Substitutions in a minibinder directed at (d)CMP kinase

The target was (d)CMP kinase from Actinomycetes.

Target sequence: MIGRVLAAPPRLGAVRLVAIDGPSGAGKSTVAAQLAADLREQGVSTAVVPTDHFATWTDPVAWWPRLVEGVLDPLAANRPGGYKQMIWADGIPRPGDLITVGVPEVLIVEGVSAGRRSVQHRISLLVWAECADPGTRLARSVARDGEASRAELSRWQAFETGWFAVDGTRERADVRVRS

Starting binder sequence: MFLFFLFKIFKNMSDKDLKEKLQEIAEELEEELKKLEKNGSFSKREFEEVIDFVQEKLAYIYVILEKKER

This is the structural model for those sequences.
């Protein structure tokens, strides 16, 4: 995967944008962490921005302008980015701490809708993470977020199925990884 | 009405056919909006936001159709 990343032309100014997309519980964060570690071992400066910093149950995909304004546009112009991470206080989403993002050689955006069709032209490499068993994906998500979130996670995964069908994310991926 | 007619058609589709049809609608809309963006009718940012808005609504339509057992 590193070879594919470094061979792809930068399409976010001088930054190579890697989008790691796929259904929740399919191991996207693990793939992102491993890729970032491998790139850094080769001396390639790498930043990771999870979409969970932006998305909420009631706003699954319309948060994207905040990522563009806070991260993508600044980095495309060779300037550091910044955004307020959404946090969950007693089950209620609210803006949290300011996260700053330096200008890396590679930016990884990982999460549901990270590889959306509308901005494919800014993406150097689109990675699809998948797990064939929906029960395993829900179990992983519940283990991560807690049993109290099970109903919300199930509704979220139904939305994901519709979004991925419409967006064609899996079919457009340059690389597919199975967990 | 027109919406009722569409639900009857979509309800009788297999899951694969429904997904393919919704994707086709999104692609056709994108192609038409590209023409308008190229003519200067709205900004590139606005084009991206409209595409994402339509895709979100189509995703919710898929969810509604799956819940109504076909």
């Amino acid at each position: 995967m590193i070879g594919r990343v470094l061979a792809a032309p930068p399409r976010l100014g001088a930054v190579r944008l890697v989008a790691i997309d796929g259904p929740s519980g399919a191991g996207k964060s693990t793939v992102a962490a491993q890729l970032a570690a491998d790139l850094r071992e080769q001396g390639v400066s790498t930043a990771v921005v999870p979409t969970d910093h932006f998305a909420t149950w009631t706003d699954p995909v319309a948060w994207w302008p905040r990522l563009v304004e806070g991260v993508l546009d600044p980095l495309a112009a060779n300037r550091p980015g910044g955004y307020k991470q959404m946090i969950w206080a007693d089950g209620i989403p609210r803006p949290g701490d300011l996260i700053t993002v330096g200008v890396p050689e590679v930016l990884i955006v990982e999460g549901v809708s990270a590889g959306r069709r509308s901005v494919q032209h800014r993406i150097s490499l689109l990675v699809w993470a998948e797990c064939a068993d929906p029960g395993t994906r829900l179990a992983r998500s519940v283990a991560r977020d807690g049993e109290a979130s099970r109903a919300e996670l199930s509704r979220w995964q139904a939305f994901e199925t519709g979004w991925f069908a419409v967006d064609g994310t899996r079919e457009r991926a340059d690389v597919r990884v199975r967990s | 009405m027109f919406l009722f007619f569409l639900f009857k058609i979509f309800k009788n589709m297999s899951d694969k056919d429904l997904k393919e049809k919704l994707q086709e609608i999104a692609e056709e809309l994108e192609e038409e909006l590209k023409k308008l963006e190229k003519n200067g009718s709205f900004s590139k940012r606005e084009f991206e936001e409209v595409i994402d808005f339509v895709q979100e609504k189509l995703a919710y339509i898929y969810v509604i159709l799956e819940k109504k057992e076909r």

All structures and binding outcomes described here were predicted by computation, and none was measured.

In candidate 1, predicted binding improved after substitution of binder glutamine 55 to alanine. The glutamine, in helix 3, had hydrogen-bonded to target Arg117 and Asp167 and lain against Trp163 and Val166, whereas alanine kept only the Trp163 contact. A small nonpolar side chain may have fitted better than an amide that had to shed water to form its bonds. This candidate became the parent, the design on which further substitutions were made and judged.

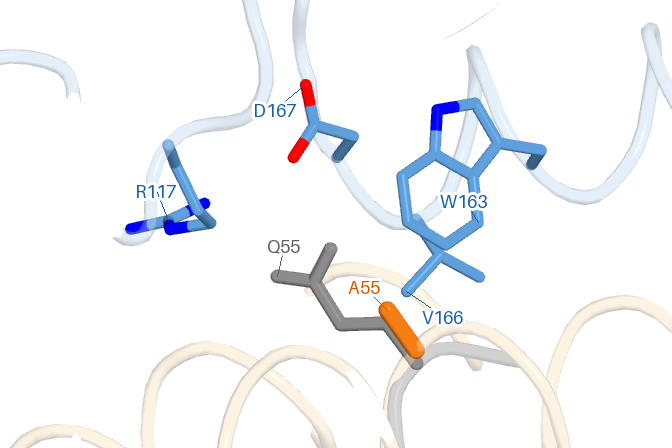
Glutamine 55 (gray, old) to alanine (orange, new), with target Arg117, Trp163, Val166 and Asp167 in blue. Only one of the repeated predictions is pictured each time, with dashes for its possible hydrogen bonds; the description keeps to bonds found in a majority of the models.

Candidate 2 combined leucine 36 to alanine, tyrosine 62 to tryptophan and lysine 68 to glutamate, which together likely disfavored complex formation. Binder positions 36 and 68 had no persistent target contact before or after. At position 62, in helix 3, the ring's contacts shifted from target Thr161 and Gly162 to Gly162 and Ala165, while binder Lys19 lost Ala165. The parent was retained.

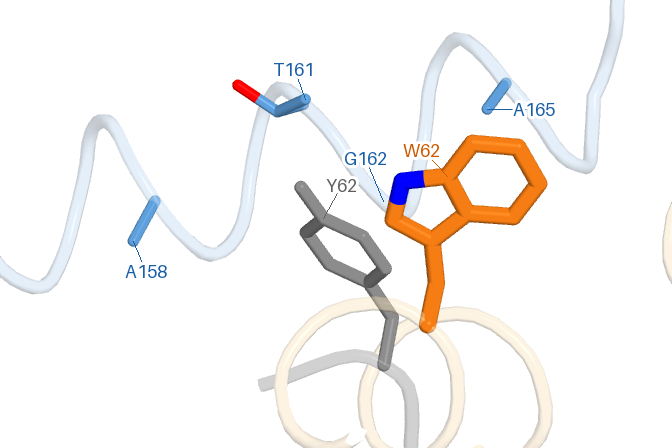
Tyrosine 62 to tryptophan, with target Ala158, Thr161, Gly162 and Ala165.

With only tyrosine 62 to tryptophan and lysine 68 to glutamate, candidate 3 was expected to bind less tightly than the parent. Tryptophan met target Thr161 and Gly162 as tyrosine had, so the contacts did not explain the decline. Either substitution could have been responsible, and neither was kept.

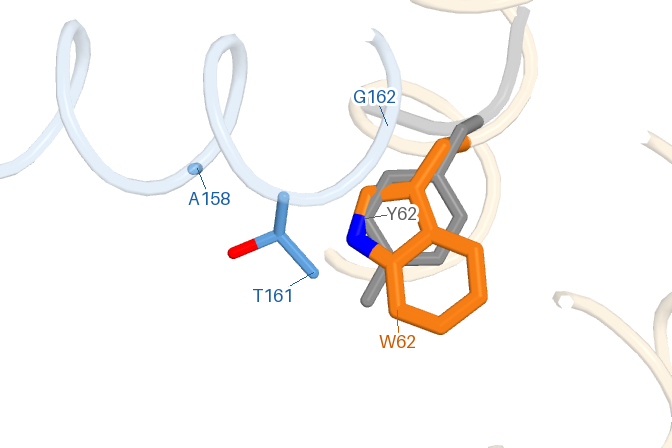
Tyrosine 62 to tryptophan, with target Ala158, Thr161 and Gly162.

After glutamate 48 to alanine and alanine 59 to serine in candidate 4, modelled binding deteriorated sharply. Shortening binder residue 48 removed a hydrogen bond to target His121 and most of the contact with Ser118. Further along helix 3, Ser59 stayed against target Phe159, Gly162 and Trp163 and added a hydrogen bond to the Trp163 backbone. Burying a hydroxyl among aromatic rings may have cost more than this bond returned, although the loss of glutamate could equally have mattered. Both were discarded.

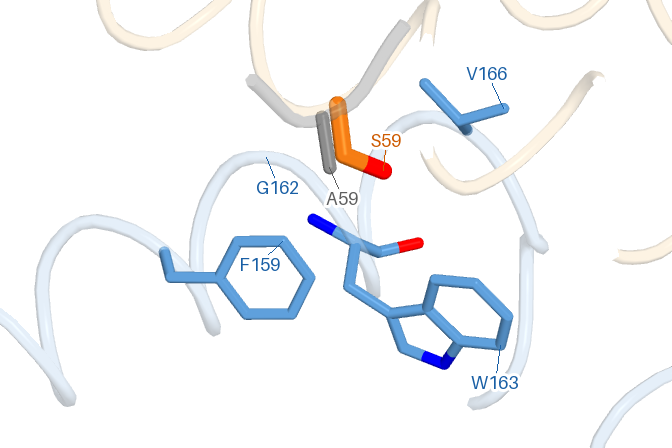
Alanine 59 to serine, with target Phe159, Gly162, Trp163 and Val166.

In candidate 5, tyrosine 60 to lysine likely left complex formation essentially unaffected. The helix 3 tyrosine had contacted target Pro60 and Phe159. Lysine still reached Phe159, presumably through its hydrocarbon stem, suggesting that a ring was dispensable here. The parent was unchanged.

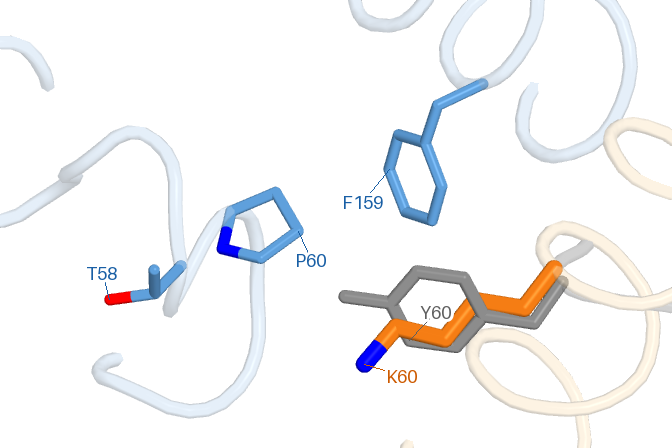
Tyrosine 60 to lysine, with target Thr58, Pro60 and Phe159.

With asparagine 12 to lysine, alanine 26 to leucine and isoleucine 51 to leucine, candidate 6 was expected to bind more tightly. In helix 2, Ala26 had only grazed target Val166, whereas leucine rested against both Val166 and Arg117. In helix 3, Leu51 kept the contact with target Ser118 and also reached Arg117. Binder position 12 made no lasting target contact in either form. The leucines plausibly filled space around the aliphatic part of the arginine, although no substitution was tested alone. All three were carried into the new parent.

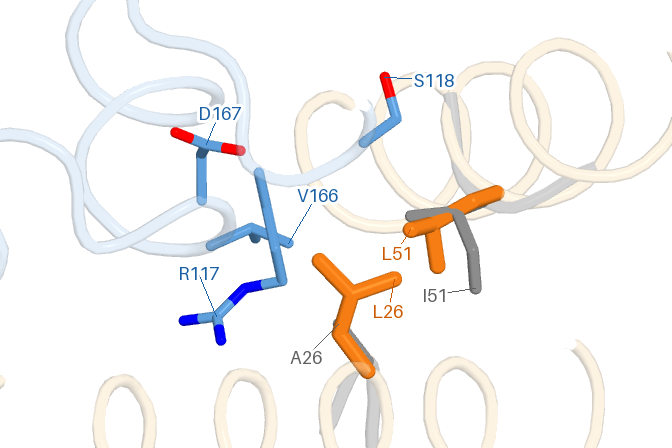
Isoleucine 51 to leucine and alanine 26 to leucine, with target Arg117, Ser118, Val166 and Asp167.

In candidate 7, computed binding deteriorated greatly after glutamate 30 to aspartate. The helix 2 glutamate had lain along target Arg117 and formed a salt bridge with it, but aspartate scarcely reached that residue. Binder Phe47 also lost target Ser118. Because aspartate preserved the charge while being one methylene shorter, reach appeared to be decisive. Glutamate was retained.

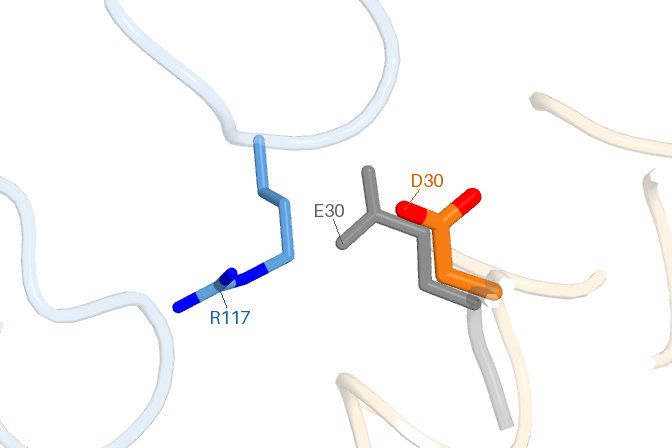
Glutamate 30 to aspartate, with target Arg117.

Candidate 8 carried lysine 19 to tyrosine and leucine 26 to valine, a helix 2 pair predicted to strongly disfavor complex formation. Tyr19 stayed beside target Ala165 but replaced a salt bridge to Glu171 with a hydrogen bond. Val26 still touched target Arg117 and Val166, yet binder Glu27 lost its salt bridge to Arg117 and binder Gln23 lost Val166. Weaker charge pairing and the shorter, less helix-friendly valine may each have contributed. Neither was adopted.

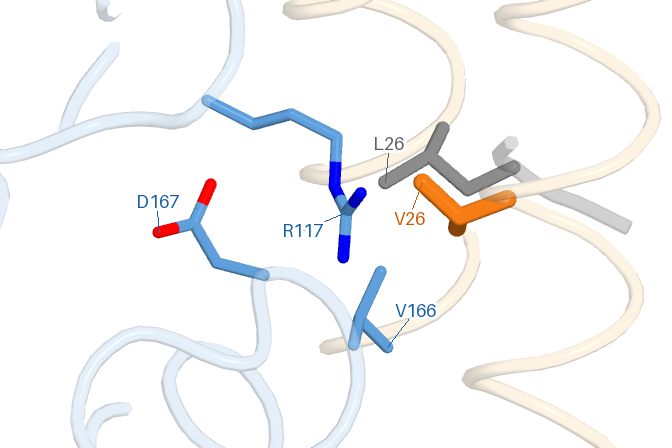
Leucine 26 to valine, with target Arg117, Val166 and Asp167.

With arginine 45 to glutamate and leucine 58 to phenylalanine, both in helix 3, candidate 9 was expected to bind about as tightly as the parent. The charge reversal abolished salt bridges to target Glu69 and Asp73, while phenylalanine preserved the contact with target Val166. Either those bridges contributed little, as is common for exposed ion pairs, or the larger ring offset their loss. The parent stood.

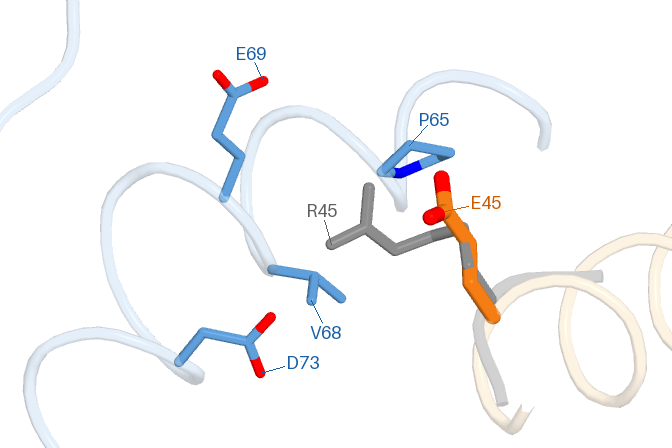
Arginine 45 to glutamate, with target Pro65, Val68, Glu69 and Asp73.

After leucine 22 to histidine and glutamate 66 to arginine in candidate 10, predicted binding deteriorated. Binder residue 22, in helix 2, still contacted target Val166, and binder residue 66 still only brushed target Thr161. These unchanged contacts offered no explanation, though polar histidine may have been a poorer partner for valine. The pair was dropped.

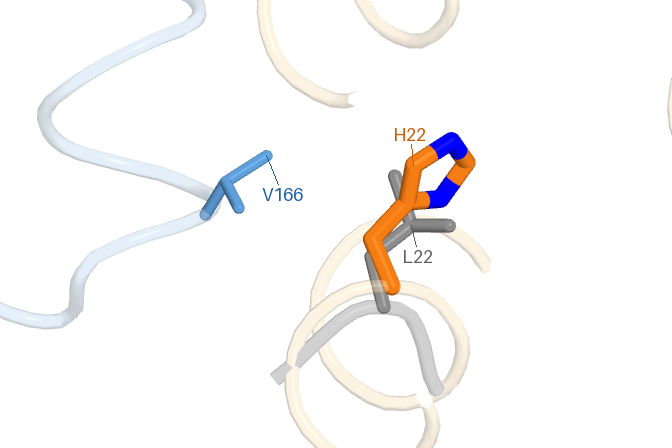
Leucine 22 to histidine, with target Val166.

In candidate 11, lysine 44 to isoleucine and tyrosine 60 to lysine likely had little effect on complex formation. Ile44, early in helix 3, made only marginal contact with target His121, against which the lysine had rested. Binder Lys60 again preserved the contact with target Phe159. Both positions appeared tolerant, and the parent was kept.

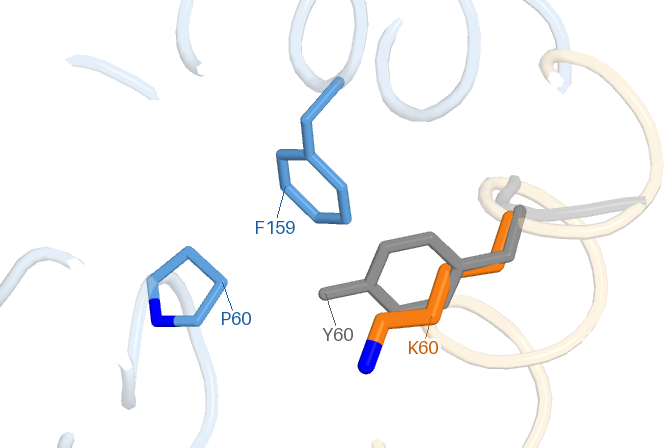
Tyrosine 60 to lysine, with target Pro60 and Phe159.

With glutamate 27 to aspartate, glutamate 49 to arginine and glutamate 56 to proline, candidate 12 was expected to bind less tightly. Asp27 maintained the salt bridge to target Arg117, Arg49 lost target Pro65, and Pro56 kept target Val61 while exchanging Phe159 for Trp163. Proline, which lacks a backbone amide hydrogen, may have strained helix 3, but its effect was not isolated. None was carried forward.

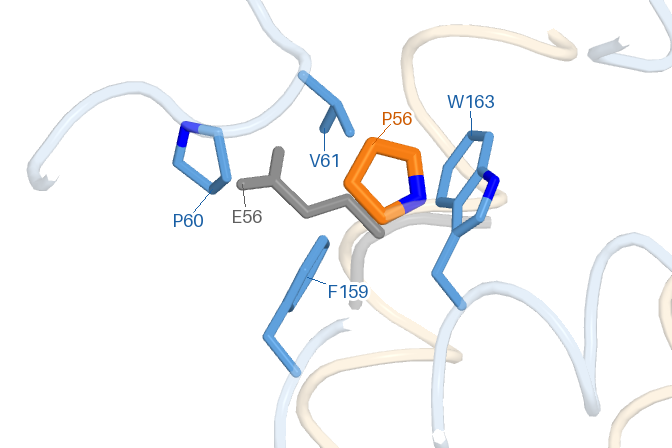
Glutamate 56 to proline, with target Pro60, Val61, Phe159 and Trp163.

In candidate 13, modelled binding deteriorated after alanine 59 to phenylalanine. Alanine had sat against target Gly162 and Trp163, and the ring additionally reached Pro60, Val61 and Phe159. Earlier in the helix, binder Phe47 and Glu48 left target Ser118 and engaged His121, with Glu48 also pairing with target Arg122. This rearrangement suggested that the added bulk had shifted the seating of the helix. Alanine was retained.

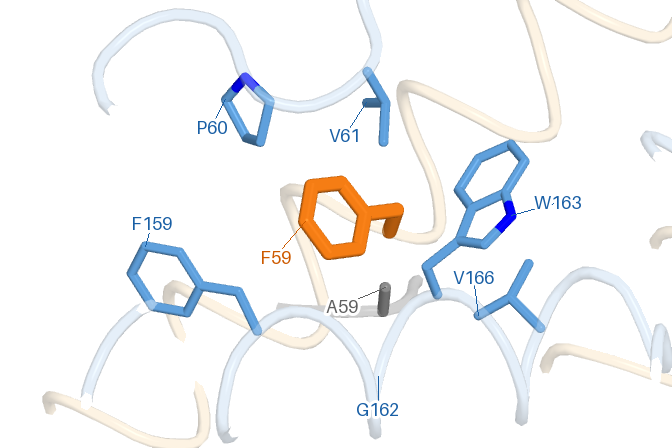
Alanine 59 to phenylalanine, with target Pro60, Val61, Phe159, Gly162 and Trp163.

Candidate 14 paired phenylalanine 42 to isoleucine with tyrosine 62 to tryptophan, which together likely favored complex formation. Tyrosine had contacted target Gly162 and Ala165, and tryptophan extended this coverage to Thr161 and Val166. Binder residue 42, in a loop, had no stable target contact in either form. The broad indole may have suited the flat surface over the glycine, but it had also appeared in the unfavorable candidates 2 and 3. The difference could have arisen from Ile42, the retention of Lys68 or the altered parent. This candidate became the parent.

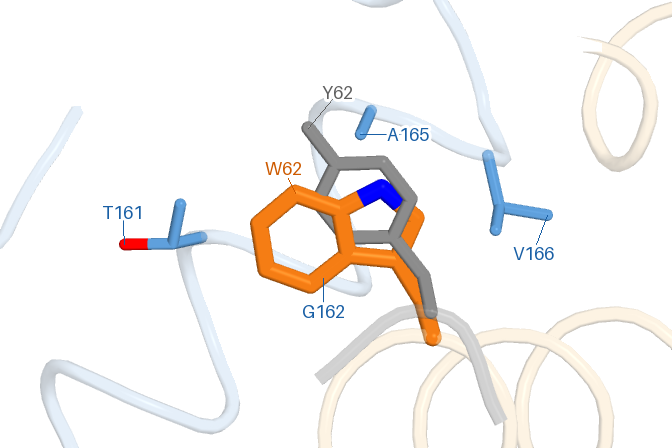
Tyrosine 62 to tryptophan, with target Thr161, Gly162, Ala165 and Val166.

With lysine 44 to isoleucine, candidate 15 was expected to bind about as tightly as the parent. Isoleucine contacted target His121, whereas this parent's lysine had no consistent partner. Elsewhere, binder Glu30 and Glu48 lost packing against target Arg117 and Val119, respectively. Position 44 again appeared to matter little, and the substitution was not adopted.

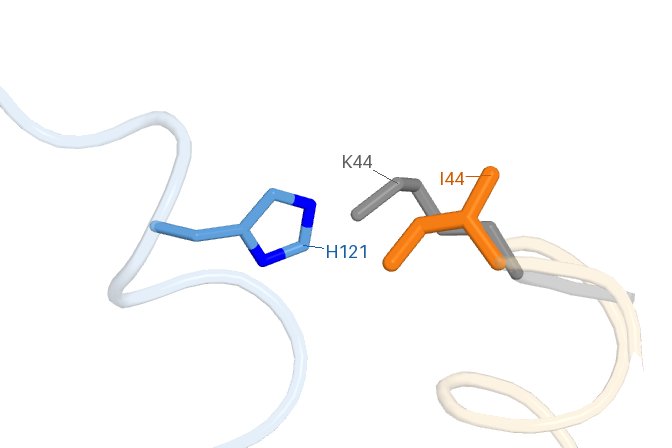
Lysine 44 to isoleucine, with target His121.

Candidate 14 was the best design overall and was predicted to bind far better than the starting binder. It differed from the start at Lys12, Leu26, Ile42, Leu51, Ala55 and Trp62, and its interface was modelled with confidence.

Final binder sequence: MFLFFLFKIFKKMSDKDLKEKLQEILEELEEELKKLEKNGSISKREFEEVLDFVAEKLAYIWVILEKKER

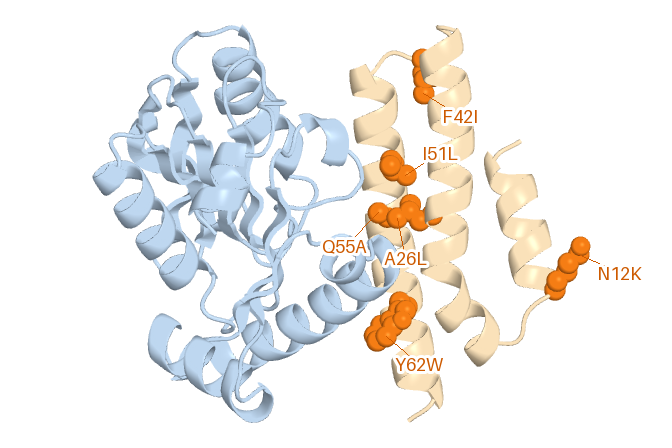
The final complex, with the target in pale blue, the binder in pale orange and side chains that differ from the start as orange spheres.

Overall, the predictions favored a binder whose helices 2 and 3 engaged the target loop around Arg117 and the target helix spanning Phe159 to Val166. At the loop, they favored a glutamate at binder position 30, long enough to pair with Arg117, and leucines at 26 and 51, which were introduced together. Binder Glu27, Glu48 and Asp52 also engaged this loop, but their individual contributions were untested. Along the target helix, they favored alanines at binder positions 55 and 59 against Trp163, apparently nonpolar residues at 22 and 58 near Val166, and an aromatic ring at 62, where the preference for tryptophan was uncertain. Binder positions 44 and 60, and possibly 45, tolerated change. The predictions argued against shortening residue 30 or adding a bulky ring at 59 and, on the weaker evidence of combined substitutions, against histidine at 22, valine at 26, proline at 56, serine at 59 and glutamate at 68.